# Mutating a nanobody against a HipA-like kinase domain

The target is a HipA-like kinase domain-containing protein from Bacillaceae, and the sequence used here may cover just one domain of it. The binder, a 121-residue nanobody, meets it on a patch of strands and loops mostly near the N-terminus. Every structure and effect on binding below comes from computation, with no experiment behind it.

Target sequence: MSQQGIQPVKYVKTLEGNYAHLFQFTDDCLYVVKFYKVRDYRKRELVNEWLAAKLGTLLGLPVLPAAAFELSEWSLGQIPADSRGTYRAGTHLAIPYLNQVKSYQELQESSAALYVQNADALAGMLIFDQWLNNNDRSRTNILFEEKKDGSVFFWMIDHGRCFPGMYSWDLQTLKDAPVYRLDMPVYKWASSLLPNVQPLYEFAEKMMKINKQKIAEIVDAIPVDWEVTEREKEGLTAFLTRPEISALPDLVIGANRSMLERK

Starting nanobody: QVQLVESGGGLVQAGGSLRLSCAASGFTFSSEVMRWYRQAPGKEREWVAAINESGSETYYADSVKGRFTISRDNAKNTVYLQMNSLKPEDTAVYYCNVSLIDRNPKISRYWGQGTQVTVSA

Predicted complex (target, then binder):
Amino acid sequence: MSQQGIQPVKYVKTLEGNYAHLFQFTDDCLYVVKFYKVRDYRKRELVNEWLAAKLGTLLGLPVLPAAAFELSEWSLGQIPADSRGTYRAGTHLAIPYLNQVKSYQELQESSAALYVQNADALAGMLIFDQWLNNNDRSRTNILFEEKKDGSVFFWMIDHGRCFPGMYSWDLQTLKDAPVYRLDMPVYKWASSLLPNVQPLYEFAEKMMKINKQKIAEIVDAIPVDWEVTEREKEGLTAFLTRPEISALPDLVIGANRSMLERK
Amino acid sequence: QVQLVESGGGLVQAGGSLRLSCAASGFTFSSEVMRWYRQAPGKEREWVAAINESGSETYYADSVKGRFTISRDNAKNTVYLQMNSLKPEDTAVYYCNVSLIDRNPKISRYWGQGTQVTVSA
């Protein structure tokens, strides 16, 4: 189904703390529409989310399939006035709403044992986050969909703080050496569930086999309304195709070795 | 009990027109978005059109834009689909839909029995 075919029809409610609002769309599904503070940020948070969704999907990762859509002034007007004063119409993201999920933080608080149905995607998450230089894989940015048999399926969410410079990246920050966030509780947990180091190397090989032209095509498809210049698109493509990607498994292994060797 | 009853389907020659109706009961009709879907044999059900609570905003799949018009009469609890310039590929069972959202939120989706539309070449 074409993503341009969905539109928000009914505002449902505002979600906590992150400029996110829930809408019912034309396809009868609920979507989260994320906004950004429009001061001088040039919509980088939307760019980052969109890229992570496209690239994660390309690699078979459990990311939510975000869709760009045109937000009308009428739909914007459905959001309570105290929230929408800094928002504007134009191209925004619709992110599918997940029902009945818990964050990693919430599951730790319940002390529930976890059997992860898609555990073979955990190595991909570890490498992907370093590839995009994700600075925000906190305990609230991985969600678990509980299944009837007691197992869980995990989802990777909230990629707004990717790339060097995060929501403020520019040509210079994209050229700077990334500062990797390698030693986080979610990464230690994920590492402890891997059978060995091989899935990390296998995913990195899969990622390096992506045609550079395909990456450039994805970057070129960034909506015009988000004001990413051609030079900035070249910078993003250069970052995403950097040769240092081949070293990411070794960096992840080095930071999480105690978890990876407990087999 | 939510009920949706479609009517107005039939056999029509290409280029012709049909008007579908969906009578609704068991919920506050004027507070809900109403939708039409269709399902051709061997295919997945696909969205066709939607209309907001008041009827002030209407939405269409690309394949039907300019040919189909959705409307509603909140006094009669009825939603309509006017189908003009029909093509053989419009042949399908057409379904009326409403989805009710509770406080969680949880979506409960309701469908009518459908009405057959057949467009002959």

Numbering runs sequentially along each chain and follows no antibody scheme. On the target, the site includes two charged residues, Lys10 and Asp28, the nonpolar side chains of Val9, Leu22, Leu30 and Trp74, and exposed backbone around Phe25 and Thr26. Each variant is compared with its parent, the best design up to that point.

1. Our model suggests that Glu57Ala hinders recognition of the target. In the parent, this CDR2 glutamate lies against the target's Trp74, and the variant has no reliable predicted pose. Alanine is probably too short to cover the indole ring as the glutamate does.

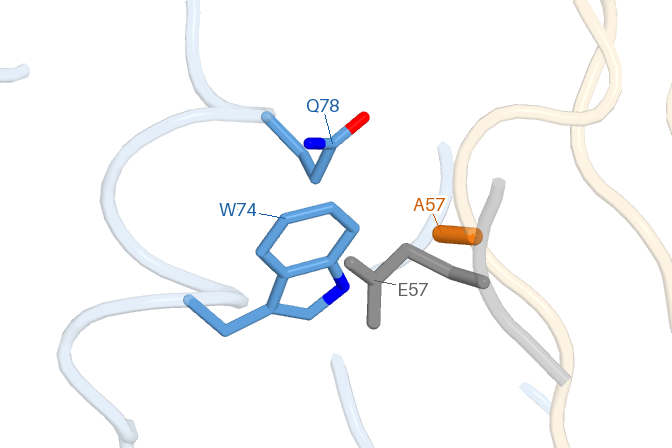
Glu57Ala beside the target's Trp74 and Gln78, with the old side chain in gray, the new one in orange and target residues in blue. Dashes in these pictures mark polar contacts in a single prediction; the discussion ignores those that don't recur across predictions.

2. The Arg35Lys/Arg109Asn variant is predicted to perform far worse than the parent. Arg35 in CDR1 and Arg109 in CDR3 both form salt bridges with the target's Asp28, and Arg35 also hydrogen-bonds to the backbone of Phe25 and Thr26. Lysine keeps the charge but lacks arginine's broad fan of hydrogen-bond donors, while asparagine is short and neutral. The variant cannot be placed with confidence, and either mutation could be responsible.

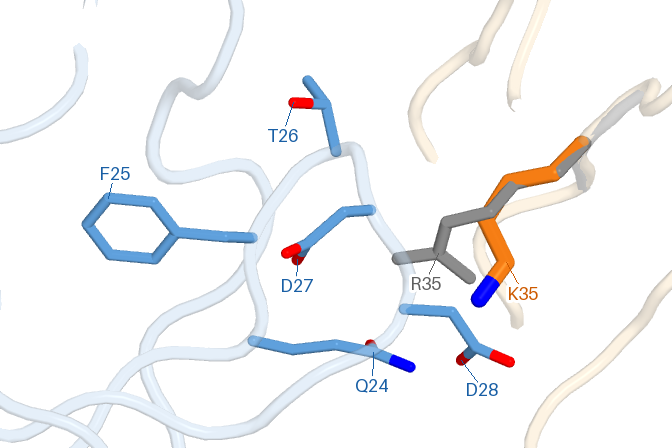
Arg35Lys, overlaid on the parent's pose, with target residues Gln24 through Asp28.

3. For Tyr59Val/Asn104Tyr, the model gives severely impaired binding. Tyr59 in CDR2 rests on the target's Gln7, Val9 and Thr26, whereas Asn104 in CDR3 only grazes Lys13 and Tyr97. No convincing complex emerges. Losing the broad ring at 59 is a plausible cause, though the added bulk at 104 may also count.

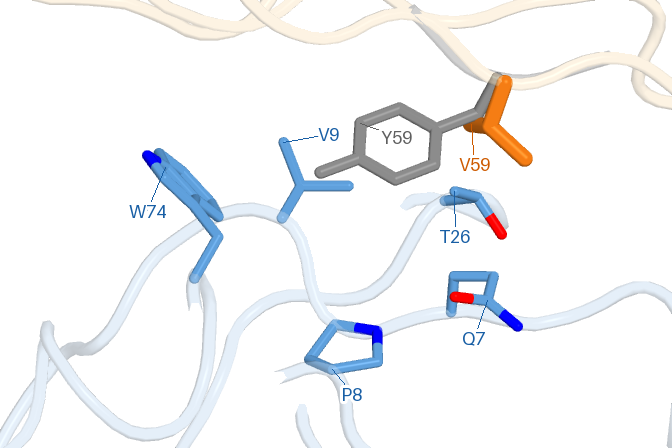
Tyr59Val, overlaid on the parent's pose, with the target's Gln7, Pro8, Val9, Thr26 and Trp74.

4. The computed effect of Arg35Tyr/Arg109Tyr is strongly unfavorable for binding. The same two arginines are replaced, now by neutral aromatic rings, and again the docking is uncertain. Tyrosine can donate a hydrogen bond but cannot form a salt bridge with the target's Asp28. Both double mutants suggest that this pair matters, without showing which member matters more.

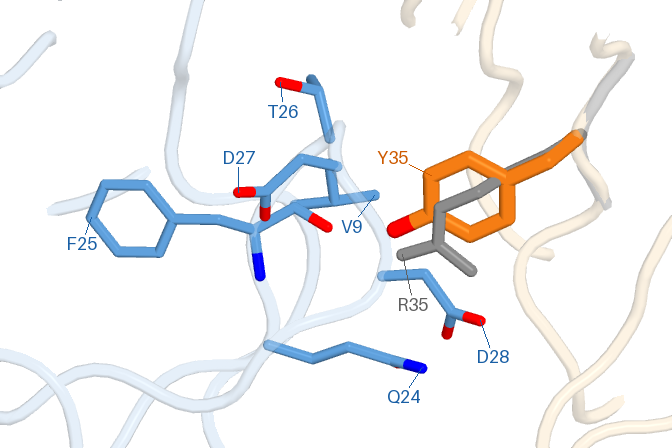
Arg35Tyr, overlaid on the parent's pose, with the target's Val9 and Gln24 through Asp28.

5. Modelling indicates that Glu53Tyr/Tyr59Ser greatly hinders recognition. These CDR2 mutations remove the salt bridge from Glu53 to the target's Lys10, along with the ring that covers Gln7, Val9 and Thr26. The model finds no trustworthy arrangement for the two proteins. Either loss could explain that, since charge pairing and surface coverage disappear together.

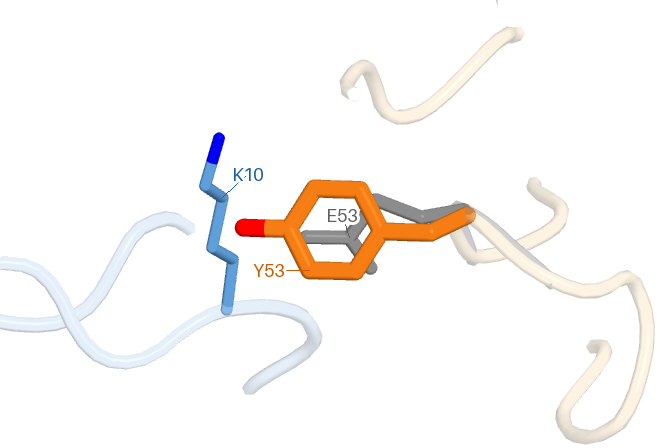
Glu53Tyr, overlaid on the parent's pose, with the target's Lys10.

6. Against the target, the Tyr59Phe variant is expected to perform on par with the parent. Phenylalanine sits on the same three target residues as tyrosine: Gln7, Val9 and Thr26. The hydroxyl therefore seems dispensable here, and the ring appears to do the work. With no gain, the parent keeps Tyr59.

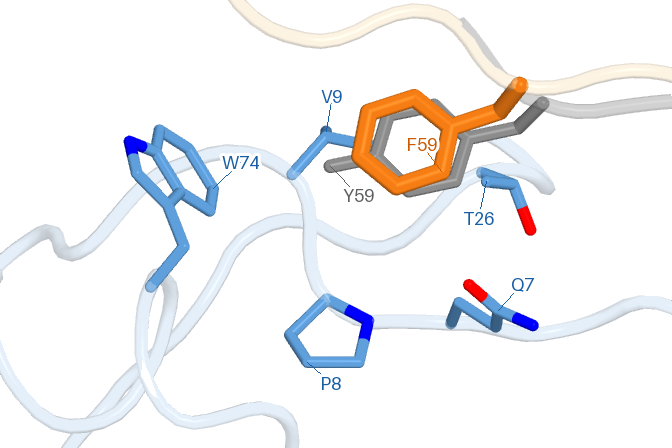
Tyr59Phe with the target's Gln7, Pro8, Val9, Thr26 and Trp74.

7. With Asn104Lys, predicted binding is essentially unaltered. Like the asparagine, the lysine makes only glancing contact with the target's Lys13 and Tyr97. This CDR3 position seems too peripheral for a new charge to matter, and the mutation is not kept.

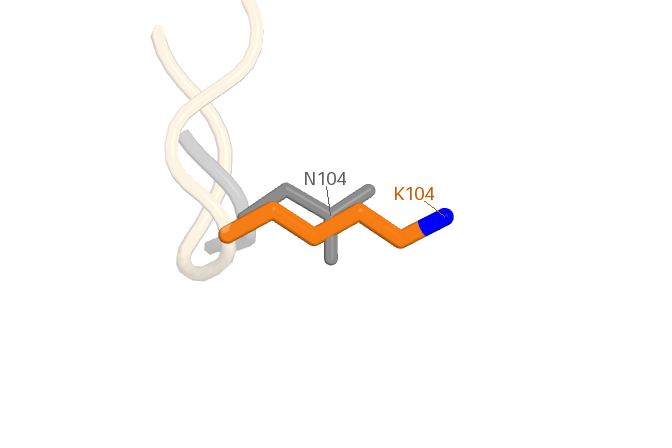
Asn104Lys, with no target residue near enough to be drawn.

8. Ser99Gly/Ile101Tyr has a strongly unfavorable effect on modelled binding. In the parent's CDR3, Ser99 hydrogen-bonds to the target's Asp28, and Ile101 nestles against Val12 and Gln24. Glycine removes the hydroxyl and may loosen the loop, while tyrosine needs more room than isoleucine. Without a dependable pose for the variant, their contributions cannot be separated.

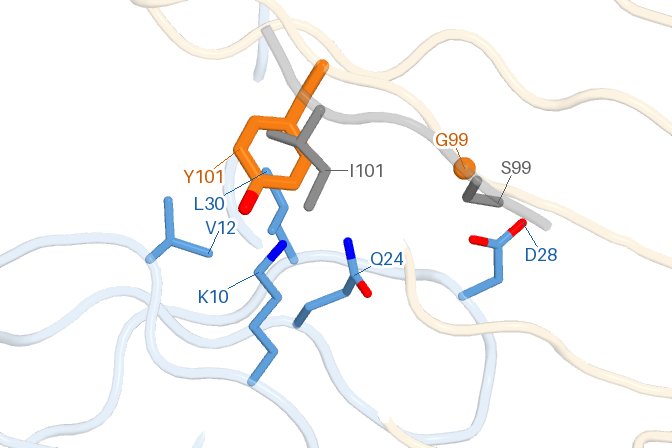
Ser99Gly/Ile101Tyr with the target's Lys10, Val12, Gln24, Asp28 and Leu30.

9. Our model suggests that Ile107Arg enhances recognition of the target. The CDR3 isoleucine lies on the target's Cys29 and Leu30, whereas the arginine forms a salt bridge with Asp28 and a hydrogen bond to its backbone. Its neighbors adjust: Ser99 gains a backbone hydrogen bond with the target's Gln24, and Ile101 reaches Leu30. Meanwhile, Arg35 loses its salt bridge and Arg109 its backbone hydrogen bond to Asp28. The gain probably reflects a better overall arrangement around the aspartate, and this variant becomes the parent.

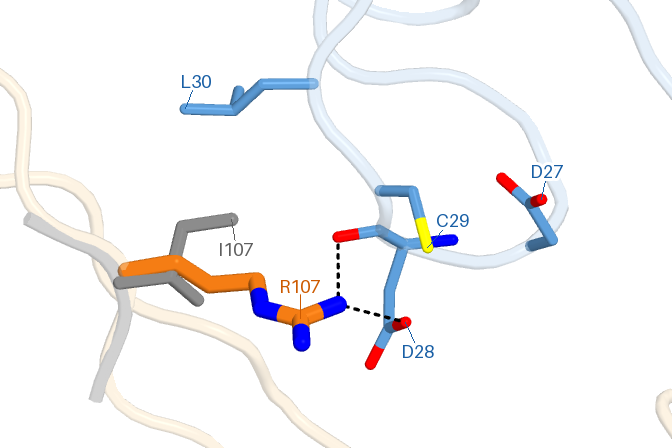
Ile107Arg with the target's Asp27, Asp28, Cys29 and Leu30.

10. The Ile101Tyr/Arg107Lys variant performs worse than its parent in the prediction. Lys107 retains both bonds to the target's Asp28, and Tyr101 still touches Gln24 and Leu30 while adding a hydrogen bond to the Asp28 backbone. Elsewhere, Arg35 regains its salt bridge, but framework residue Tyr37 loses a hydrogen bond to the target's Asp27 backbone, and Ser99 loses its bond to Gln24. These mixed changes do not clearly explain the decline.

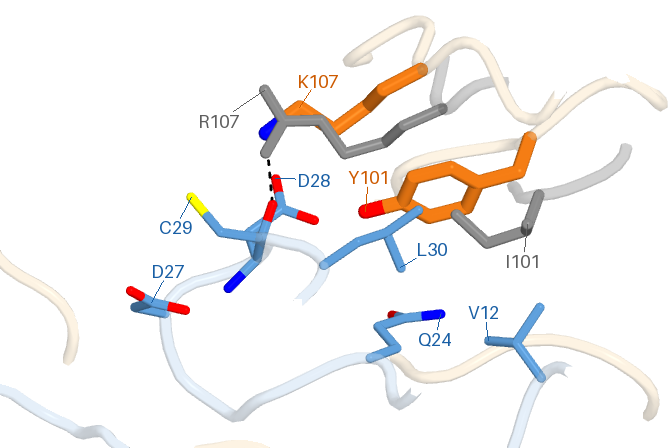
Ile101Tyr/Arg107Lys with the target's Val12, Gln24 and Asp27 through Leu30.

11. The model returns badly impaired binding for Ser31Lys/Ile101Leu/Pro105Gly. In the parent, Ser31 in CDR1 makes a backbone hydrogen bond with the target's Lys10, Ile101 contacts Gln24 and Leu30, and Pro105 leans on Lys13 and Tyr97. The variant's position on the target is unresolved. Swapping rigid proline for flexible glycine could unsettle CDR3, but that is only one candidate among three mutations.

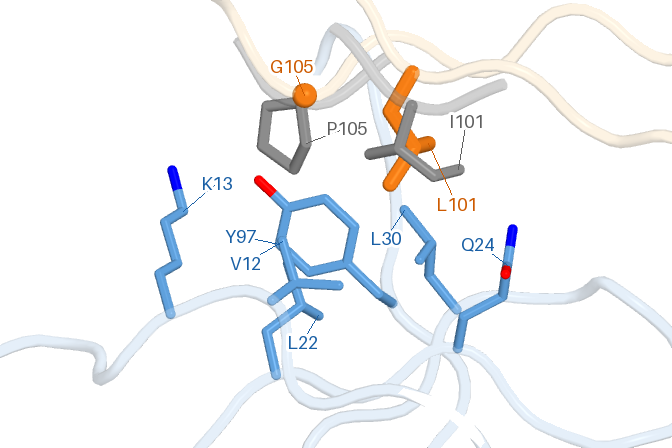
Ile101Leu and Pro105Gly with the target's Val12, Lys13, Leu22, Gln24, Leu30 and Tyr97.

12. The predicted effect of Glu57Lys/Lys106Arg is favorable for binding. Lys57 lies on the target's Trp74, as the glutamate does, and Arg106 in CDR3 brushes Asn99 and Gln100, where the lysine has no lasting contact. Long side chains of either charge thus seem to fit at 57, unlike alanine. A positive charge near an indole ring may help further, but neither mutation is tested alone. Both pass into the new parent.

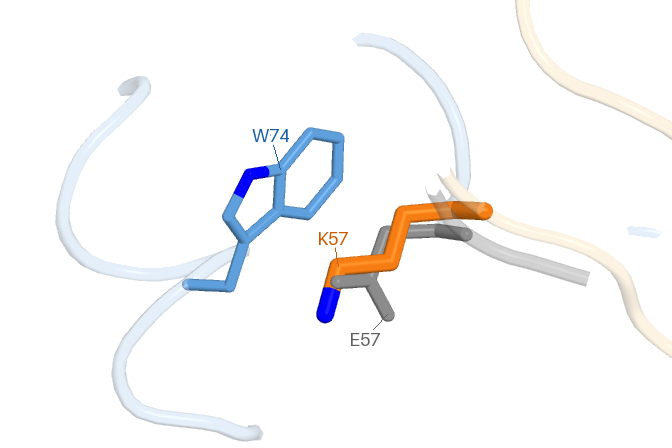
Glu57Lys beside the target's Trp74.

13. According to the model, Val33Leu severely hinders recognition. Val33 in CDR1 fits against the target's Val9 and Lys10, and with leucine there is no longer a well-defined complex. Both side chains are hydrophobic, so shape is the likely problem. Leucine is longer and branches farther from the backbone, which a snug spot may not allow.

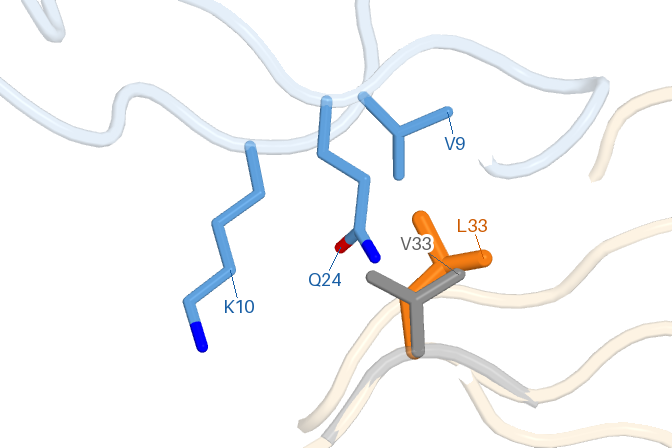
Val33Leu, overlaid on the parent's pose, with the target's Val9, Lys10 and Gln24.

14. The Ile101Glu variant is computed to perform far worse than the parent. Isoleucine covers the target's Val12, Gln24 and Leu30, whereas glutamate holds no steady contact at all. The binder's Asn97 and Ser99 also lose hydrogen bonds, although Val33 and Arg35 pick up contacts. A carboxylate is probably a poor match for this largely nonpolar patch, especially with the target's Asp28 nearby.

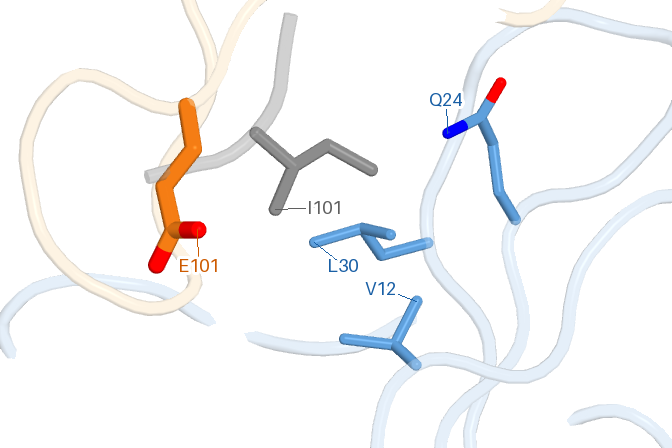
Ile101Glu with the target's Val12, Gln24 and Leu30.

15. For Ser31Lys/Ser56Asp/Ile101Phe, the model gives improved binding. Lys31 preserves the backbone hydrogen bond with the target's Lys10, and Asp56 in CDR2 just reaches Trp74, which the serine does not steadily touch. Phe101 lies on Gln24 and Leu30 but gives up Val12. Arg35 and Tyr59 gain hydrogen bonds to the target's Gln24 and Pro8 backbone respectively, while Glu32 loses its salt bridge to Lys10 and Asn97 and Ser99 each lose a hydrogen bond. A nonpolar ring plausibly suits position 101, but the credit belongs to the three mutations together, and all are kept.

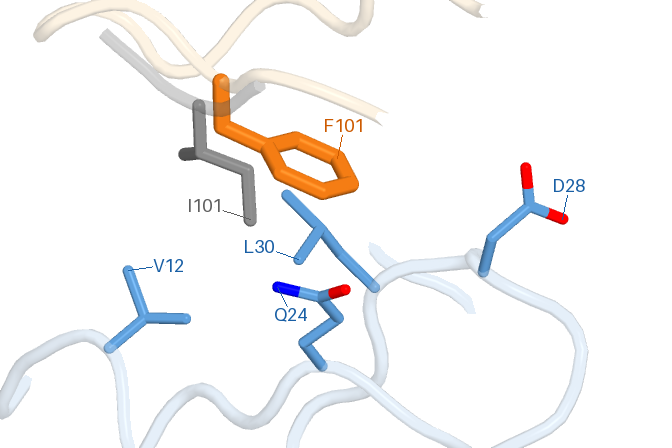
Ile101Phe with the target's Val12, Gln24, Asp28 and Leu30.

The best design overall is variant 15, which carries Ser31Lys/Ser56Asp/Glu57Lys/Ile101Phe/Lys106Arg/Ile107Arg. It is predicted to bind far better than the starting nanobody, and its interface is modelled with confidence.

Final nanobody: QVQLVESGGGLVQAGGSLRLSCAASGFTFSKEVMRWYRQAPGKEREWVAAINESGDKTYYADSVKGRFTISRDNAKNTVYLQMNSLKPEDTAVYYCNVSLFDRNPRRSRYWGQGTQVTVSA

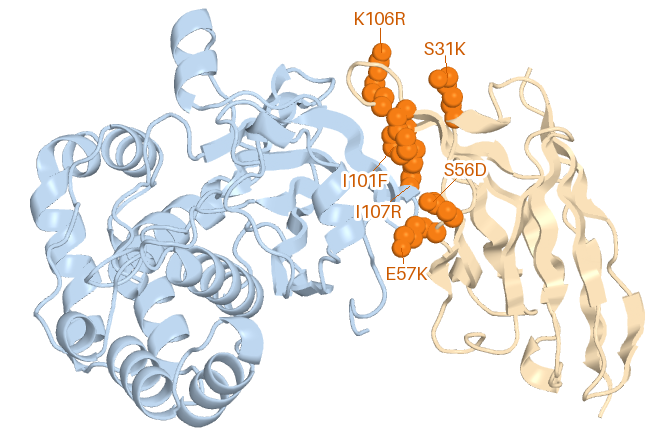
The whole final complex, with the target in pale blue, the binder in pale orange and side chains that differ from the start as orange spheres.

The predictions favor a binder that surrounds the target's Asp28 with positive charge and hydrogen-bond donors. Arg107 and Arg109 supply the salt bridges, Tyr37 and Ser99 add hydrogen bonds, and Arg35 grips the neighboring stretch from Gln24 to Thr26, helped by framework residue Trp47. Arginine at 107 is the one improvement traced to a single mutation. The target's Lys10 pairs with the binder's Glu53 and with the backbone at 31.

Around these polar anchors, the modelled preference is for compact valine at 33, an aromatic ring at 59, a long side chain at 57 over the target's Trp74, and isoleucine or phenylalanine at 101 against Gln24 and Leu30. Pro105 is worth keeping, though it is never changed alone.

The clearest mutations to avoid are leucine at 33, alanine at 57 and glutamate at 101. Replacing Arg35 and Arg109 together is also disfavored in the predictions, as are the combinations that shrink residue 59 or put tyrosine at 101.